# Design review: a nanobody against an Actinomycetes thiol-disulfide isomerase/thioredoxin

Target sequence: MTPRLQLMTREGCHLCEEAAATLAQLAAEAGLEPPESIDVDADPETQAEFGDRVPVVLLDGREHSYFAVDVPRLRRDLG

Starting nanobody (VHH): QVQLVESGGGLAQAGGSLRLSCAASGRTSSIITMAWFRQPPGKEREFVAAGSWRGDGAYYADSVKGRFTISRDNAKNTVYLQMNSLKPEDTAVYYCAASSRPGSDYISDYDYWGQGTQVTVSS

A model of the two together, with the target as the first chain:
């Protein structure tokens, strides 16, 4: 079972840590499973697709935003 | 409000380089994403590159990846587009754009725009 929210992330990425905290808060507010963190460097295809843009937020398997969490839009989409 | 002013356009030969600058002023602390778009003659405006205002992230259209680099000078509130290995098809008016939203390659997601700077690449 895949959580609705996923975060493409990289070790040592400060903005990724900020995005993870924000996303966890939003998941809790919406009553969702905690977001899944995916290390882009663990898989060459994932690194090629997302690695230049981390943090990347996915909602229901679809890219929602990159560089940051789009908080107002994500709240609307989760509500 | 944010104001954006582009500079650095001009004439280049194929294979050459240019660096575009985009100076931001006003409430720049609200910016999350800076981007470059371009409008080739007779065509619609198209995405070129996006960069994170607060971090190192960057994203490029396939047609410019490996040749163009977006960068930033925080002290000057300025974003750059380094364009190398220029081709005649890079000829366009280049626009700087900014958003208080996370990165996107869609025109409608950008709130602030410069007036544009012409780049012409001769063969």
């Amino acid at each position: 079972m895949t959580p609705r929210l996923q975060l493409m992330t990289r070790e040592g990425c400060h903005l990724c840590e900020e995005a993870a905290a924000t996303l966890a808060q939003l998941a809790a507010e919406a009553g969702l499973e905690p977001p899944e963190s995916i290390d882009v460097d663990a898989d060459p295809e994932t690194q090629a697709e997302f690695g230049d843009r981390v943090p990347v937020v996915l909602l229901d398997g679809r890219e929602h935003s990159y560089f940051a969490v789009d908080v107002p839009r994500l709240r609307r989409d989760l509500g | 409000q944010v104001q954006l002013v582009e500079s650095g356009g001009g004439l280049a030969q194929a294979g050459g380089s240019l660096r575009l600058s985009c100076a931001a002023s006003g409430r720049t602390s609200s910016i999350i994403t800076m981007a470059w778009f371009r409008q080739p003659p007779g065509k619609e405006r198209e995405f070129v590159a996006a960069g994170s205002w607060r971090g190192d992230g960057a994203y490029y259209a396939d047609s410019v990846k490996g040749r163009f680099t977006i960068s930033r000078d925080n002290a000057k509130n300025t974003v750059y587009l380094q364009m190398n290995s220029l081709k005649p098809e890079d000829t366009a008016v280049y626009y700087c754009a900014a958003s208080s939203r996370p990165g996107s390659d869609y025109i409608s997601d950008y709130d602030y725009w410069g007036q544009g700077t012409q780049v012409t690449v001769s063969s």

The site on this thioredoxin centres on target strand residues Ser65 and Tyr66 and the loop from Phe67 to Asp70. Around them lie loop residues Asp52 and Arg53 and helical residues Leu15, Glu18, Pro72 and Arg73. The nanobody's CDR1 and CDR2 meet at target Phe67, while CDR3 follows the stretch from Ser65 to Asp70.

No experiment underlies these structures or binding outcomes; all are computed predictions. Numbering is sequential along each chain, with no antibody scheme. Each variant is built on and compared with the baseline, the best design so far.

## CDR3 and its neighbours around target Tyr66

The Ile32→Lys + Gly103→Ala variant is predicted to bind worse than the starting design. Originally, CDR1 Ile32 grazes target Ala68, and CDR3 Gly103 shares a backbone hydrogen bond with target Tyr66. The variant has no reliable bound model, so neither mutation can be singled out.

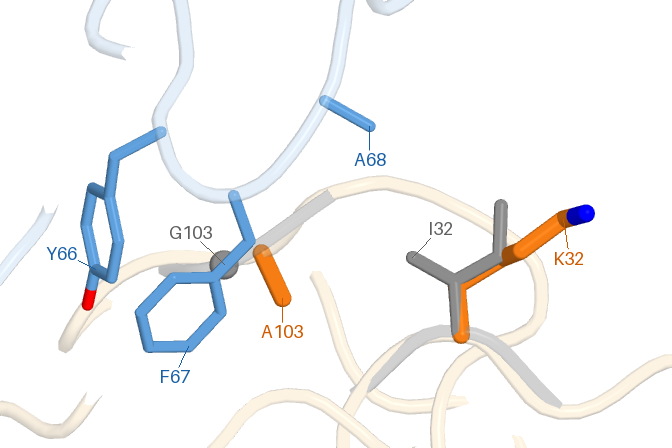
Ile32→Lys + Gly103→Ala laid onto the earlier pose near target Tyr66, Phe67 and Ala68, with old side chains gray, new ones orange and target residues blue. Here and below, any dashes link polar atoms that lie close in one sampled model; some don't hold up in repeat predictions, and the text doesn't count them.

Next is Tyr59→Asp + Pro102→Ala, and the result is a far tighter predicted binder. In CDR2, Tyr59 rests against target Arg53 and Tyr66. Aspartate keeps both contacts and adds a salt bridge to the arginine and a hydrogen bond to the tyrosine. In CDR3, Ala102 gives up proline's contact with target Ser65 but stays against Ala68 and Asp70.

Elsewhere, binder Ala50 gains packing with target Tyr66, and binder Arg101 with target Asp70 and Pro72. Better charge pairing and a less constrained CDR3 could each contribute. Both mutations enter the baseline.

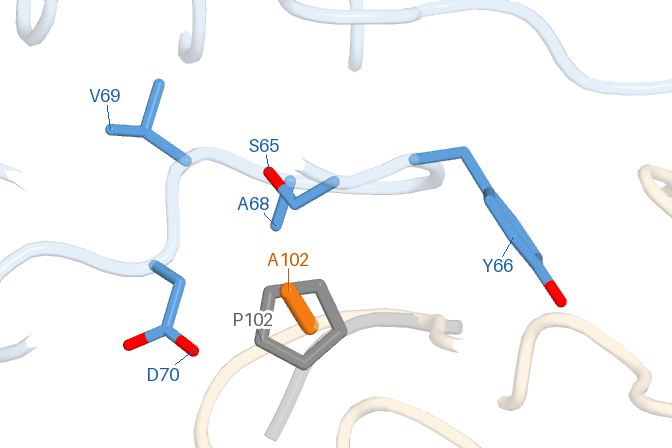
Pro102→Ala beside target Ser65, Ala68 and Asp70.

For Ala102→Pro + Gly103→Ala, predicted binding deteriorates sharply. Baseline Ala102 lies against target Ala68 and Asp70, next to the backbone bond between Gly103 and target Tyr66. The variant cannot be placed with confidence. Restoring proline while removing glycine may deny CDR3 the shape it needs to follow the strand.

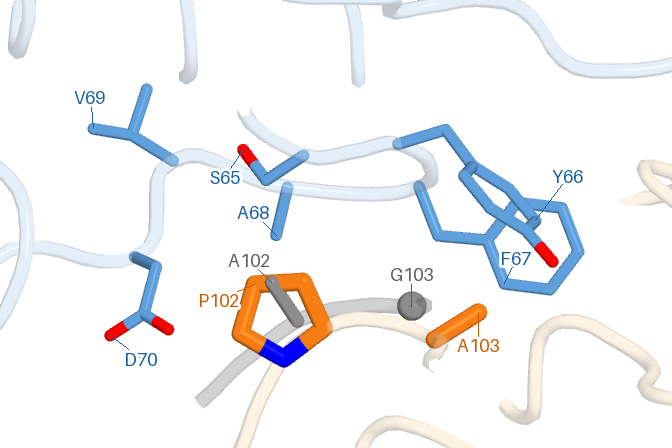
Ala102→Pro + Gly103→Ala along target Ser65 to Asp70.

With Gly51→Asp + Asp59→Tyr, computed affinity falls steeply. CDR2 Gly51 only brushes target Phe67, while Asp59 makes polar contacts with target Arg53 and Tyr66. No dependable pose emerges. The pair removes a well-partnered carboxylate and introduces one near a hydrophobic ring, and either could be costly.

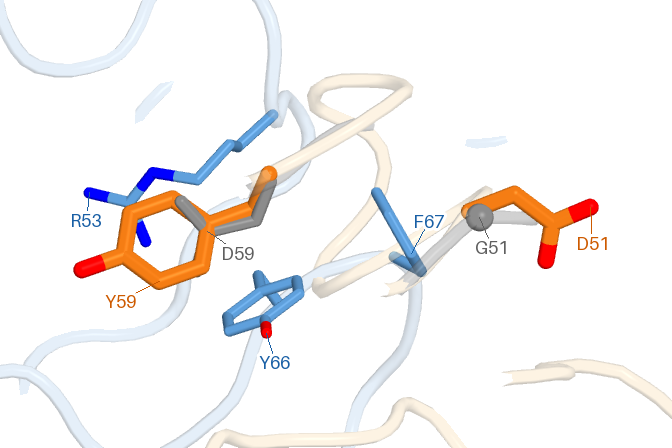
Gly51→Asp + Asp59→Tyr laid onto the earlier pose near target Arg53, Tyr66 and Phe67.

## CDR3 at target Asp70, Pro72 and Arg73

The Arg101→Tyr variant is predicted to bind far worse. Both side chains lie against target Asp70 and Pro72, but only arginine forms a salt bridge with Asp70. Losing that bridge may contribute, as may the fit of a rigid ring, so this does not establish that a positive charge is required.

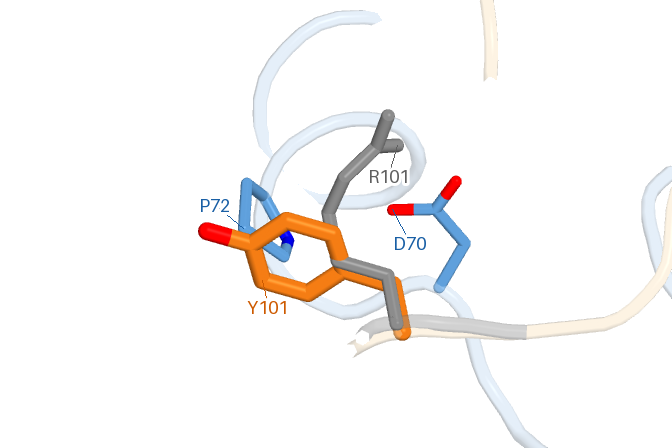
Arg101→Tyr beside target Asp70 and Pro72.

Gly103→Asp + Asp109→Tyr yields a much looser binder in the prediction. In the baseline, Gly103 bonds to the backbone of target Tyr66, and CDR3 Asp109 pairs with target Arg73 while sitting near the like charge of Asp70. The variant has no trustworthy pose. Replacing the glycine is a plausible cause, though it is not isolated here.

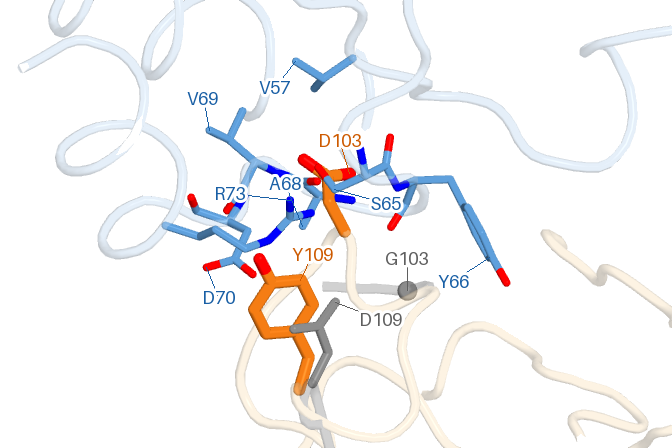
Gly103→Asp + Asp109→Tyr laid onto the earlier pose near target Tyr66, Asp70 and Arg73.

For Asp105→Met + Asp109→Gln, predicted binding improves. In CDR3, Met105 loses aspartate's hydrogen bond to target Tyr66 and hardly reaches that residue. Gln109 replaces the salt bridge to target Arg73 with a hydrogen bond and packing, and removes a negative charge near target Asp70. Binder Asp59 also loses its salt bridge to target Arg53 in this model. Relief of repulsion may outweigh these losses, but the two mutations share the credit, and both are carried forward.

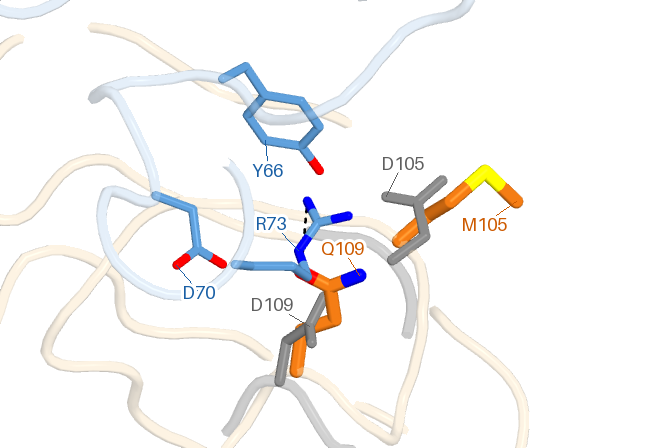
Asp105→Met + Asp109→Gln with target Tyr66, Asp70 and Arg73.

With Arg101→Glu, modelled affinity drops greatly. Glutamate still contacts target Asp70 and Pro72, but the salt bridge gives way to two acids close together. Repulsion is a plausible cost when the acidic side chain stays pressed against Asp70, as this one does.

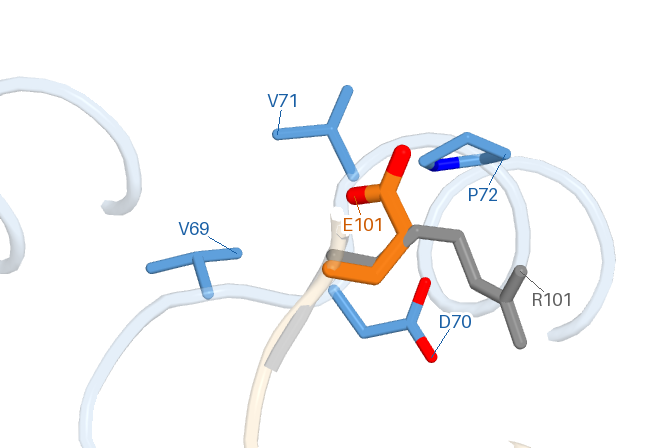
Arg101→Glu beside target Asp70 and Pro72.

## CDR2 and CDR3 on either side of the site

The Asp59→Tyr + Gln109→Tyr variant is expected to bind far worse. Tyr59 keeps the packing against target Arg53 and Tyr66 but loses the hydrogen bond to Tyr66. Tyr109 retains glutamine's contacts with target Arg73, adding packing on Asp70 and a hydrogen bond to the His64 backbone. These extra contacts do not translate into a gain, perhaps because the small acid at position 59 is worth more.

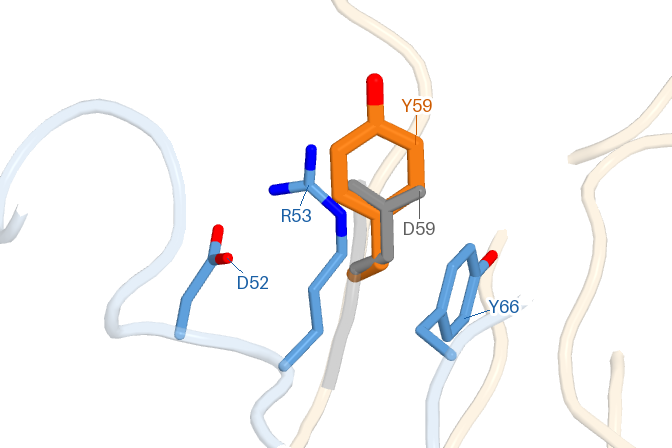
Asp59→Tyr near target Asp52, Arg53 and Tyr66.

Gly57→Met gives a far looser predicted binder. CDR2 Gly57 skims target Asp52 and Phe67, whereas methionine settles against Val54 and Phe67. The added packing does not explain the loss. One possibility is that the loop depends on a backbone conformation that glycine adopts most easily.

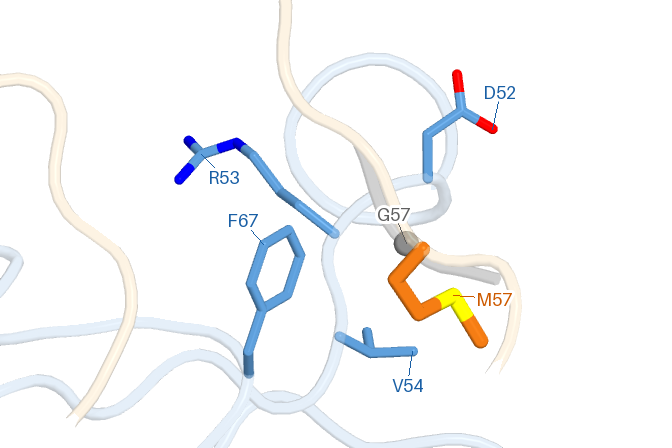
Gly57→Met among target Asp52, Val54 and Phe67.

For Arg54→Lys + Gly103→Arg, computed binding deteriorates severely. CDR2 Arg54 lies on target Leu15 and forms a salt bridge with Glu18, while Gly103 holds the backbone of target Tyr66. The variant finds no convincing placement. Lysine preserves the charge, which makes the bulky replacement of glycine the likelier cause, though unproven.

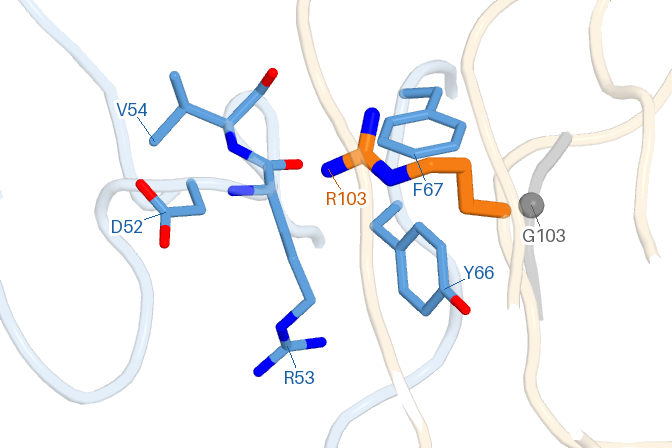
Gly103→Arg laid onto the earlier pose near target Arg53, Tyr66 and Phe67.

With Arg54→Leu + Ser104→Phe, predicted affinity falls a long way. Leucine cannot reproduce arginine's salt bridge to target Glu18, and a large ring replaces the small CDR3 serine whose backbone bonds to target Tyr66. The bound arrangement is too uncertain to show whether lost charge or added bulk matters more.

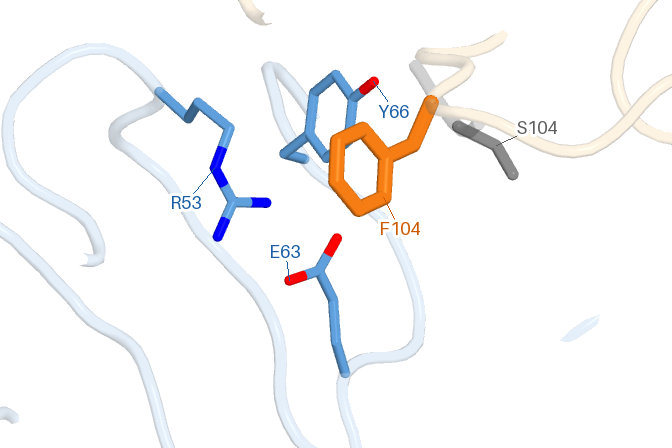
Ser104→Phe laid onto the earlier pose near target Arg53, Glu63 and Tyr66.

## The loops around target Phe67

The Thr33→Val variant is predicted to bind better. This CDR1 position contacts target Phe67 before and after. Valine has nearly the shape of threonine, with a methyl in place of the hydroxyl, which probably suits the aromatic ring. Elsewhere, binder Gln109 gains a hydrogen bond to target Asp70 and loses its packing on Arg73, so the benefit may not be wholly local. Val33 joins the baseline.

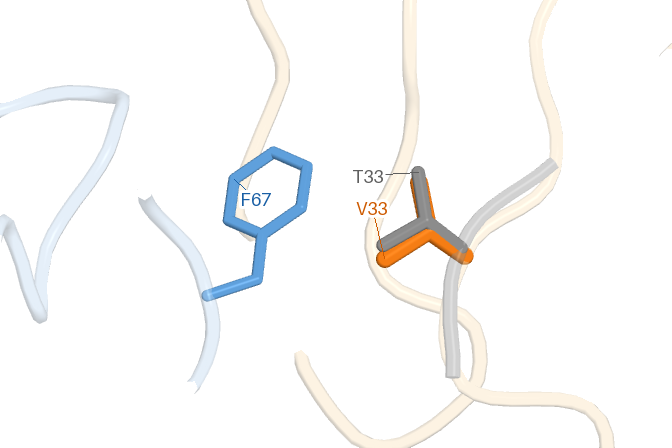
Thr33→Val beside target Phe67.

Gly103→Met produces a much weaker binder in the model. Glycine makes the backbone hydrogen bond to target Tyr66, and with methionine no reliable complex is found. This mutation stands alone, and it agrees with the losses in every pair that replaces Gly103. The close approach to the strand probably needs glycine's small size or backbone freedom.

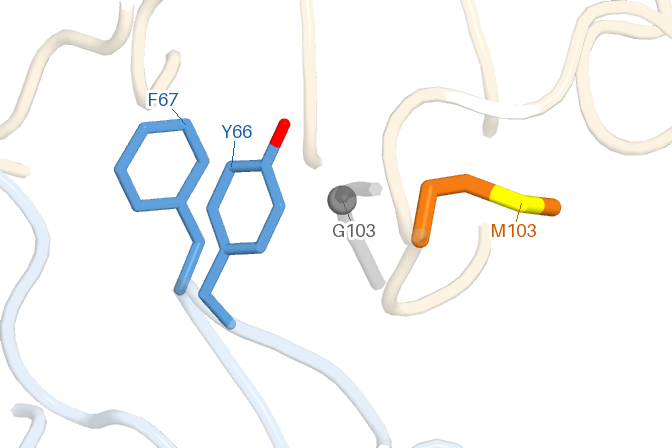
Gly103→Met near target Tyr66 and Phe67.

For Ser52→Glu + Arg101→Gly, expected binding deteriorates sharply. CDR2 Ser52 sits against target Phe67, and Arg101 supplies packing on target Asp70 and Pro72 along with its salt bridge. The variant's pose is unresolved. A charge beside the ring and the removal of a whole side chain are both plausible penalties.

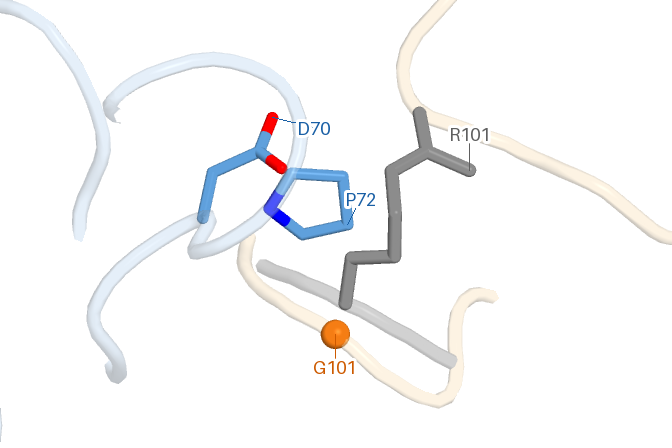
Arg101→Gly beside target Asp70 and Pro72.

With Ala58→Thr + Arg101→Asp, predicted affinity stays about where it was. CDR2 Thr58 keeps alanine's backbone hydrogen bond with target Asp52. Asp101 loses arginine's packing and salt bridge and sits near the like charge of target Asp70. The contacts do not explain why this is tolerated when glutamate is not. Threonine may compensate, or the shorter acid may be easier to accommodate. Neither mutation is kept.

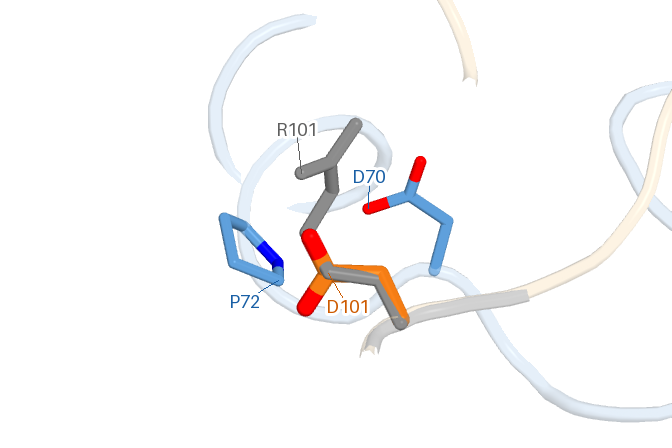
Arg101→Asp beside target Asp70 and Pro72.

## CDR2 near target Asp52 and CDR3 at Tyr66

The Gly57→Lys + Ser104→Trp variant is predicted to bind far worse. Baseline Gly57 lightly touches target Asp52 and Phe67, and the Ser104 backbone bonds to target Tyr66. No credible pose is obtained with the two large replacements, either of which could crowd or reshape its loop.

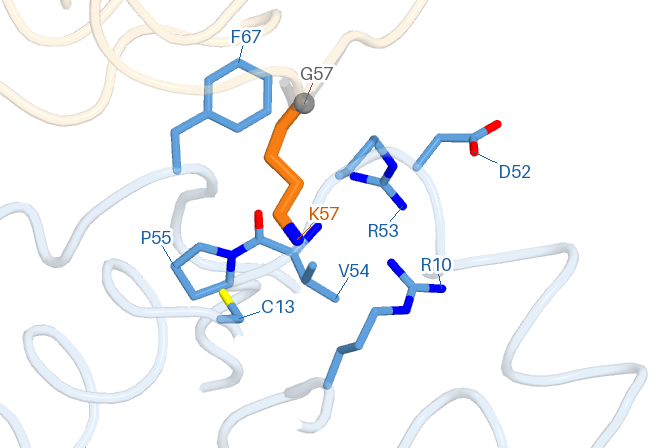
Gly57→Lys laid onto the earlier pose near target Asp52, Val54 and Phe67.

Arg54→His + Gly57→Leu results in a far looser computed binder. His54 holds no consistent contact, giving up arginine's interactions with target Leu15 and Glu18. Leu57 gains packing against target Phe67. As with methionine, hydrophobic contact from position 57 comes with a poorer prediction, although here the lost arginine could also be responsible.

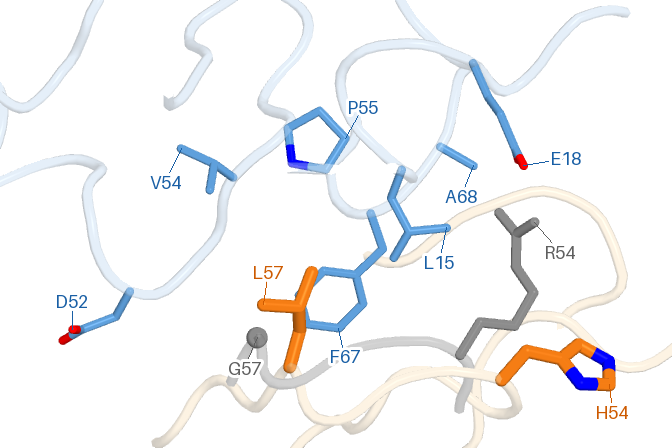
Arg54→His + Gly57→Leu with target Leu15, Glu18 and Phe67.

For Ser104→Gly, predicted binding deteriorates. The backbone hydrogen bond to target Tyr66 fades to a glancing contact. Binder Gln109 also loses its hydrogen bonds to target Asp70 and Arg73, bonding to the His64 backbone instead. Since glycine has the same backbone groups, the loss suggests that serine helps hold CDR3 in shape.

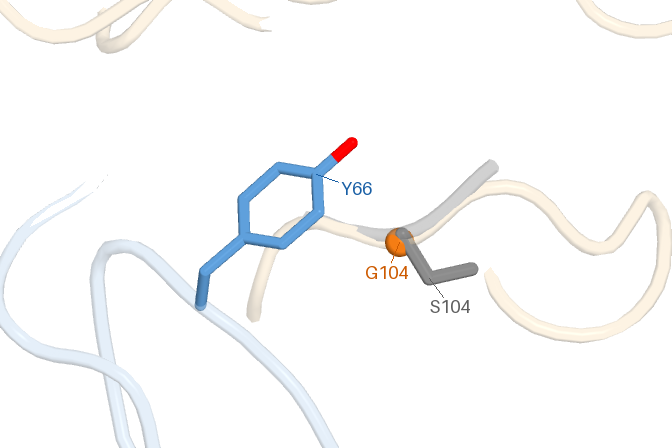
Ser104→Gly beside target Tyr66.

## The whole interface

The best design carries Thr33→Val + Tyr59→Asp + Pro102→Ala + Asp105→Met + Asp109→Gln and is predicted to bind far better than the start. Its interface is modelled with confidence, and the salt bridge from binder Asp59 to target Arg53 is present again.

Final nanobody: QVQLVESGGGLAQAGGSLRLSCAASGRTSSIIVMAWFRQPPGKEREFVAAGSWRGDGADYADSVKGRFTISRDNAKNTVYLQMNSLKPEDTAVYYCAASSRAGSMYISQYDYWGQGTQVTVSS

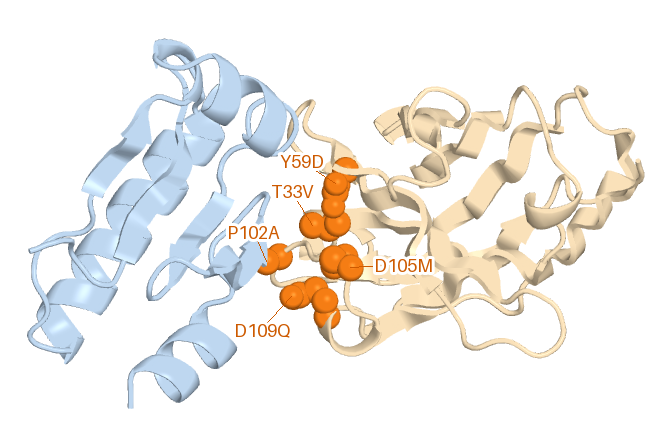
The final complex, with the target pale blue, the binder pale orange and side chains that differ from the start as orange spheres.

The predictions favor a binder built around target Tyr66 and Phe67. At Tyr66, they favor backbone hydrogen bonds from binder Gly103 and Ser104, with packing from Ala50. At Phe67, they favor compact, uncharged side chains: Ser52 and the hydrophobic Val33, the only gain traced to a single mutation. Binder Ala58 adds a backbone bond to target Asp52, and the small Ala102 fits against target Ala68 and Asp70.

Around this centre, the favored side chains complement the target's polar groups. Binder Arg54 pairs with target Glu18, binder Asp59 with target Arg53 and Tyr66, and the neutral Gln109 with the oppositely charged Asp70 and Arg73 of the target. Arginine is the best-supported choice at binder position 101, although aspartate is tolerated alongside Thr58.

The predictions most directly disfavor replacing binder Gly57 or Gly103, putting glycine at 104, and putting tyrosine or glutamate at 101. Paired mutations also caution against large aromatics at 104, acids at 51 or 52, and giving up Arg54 or Asp59.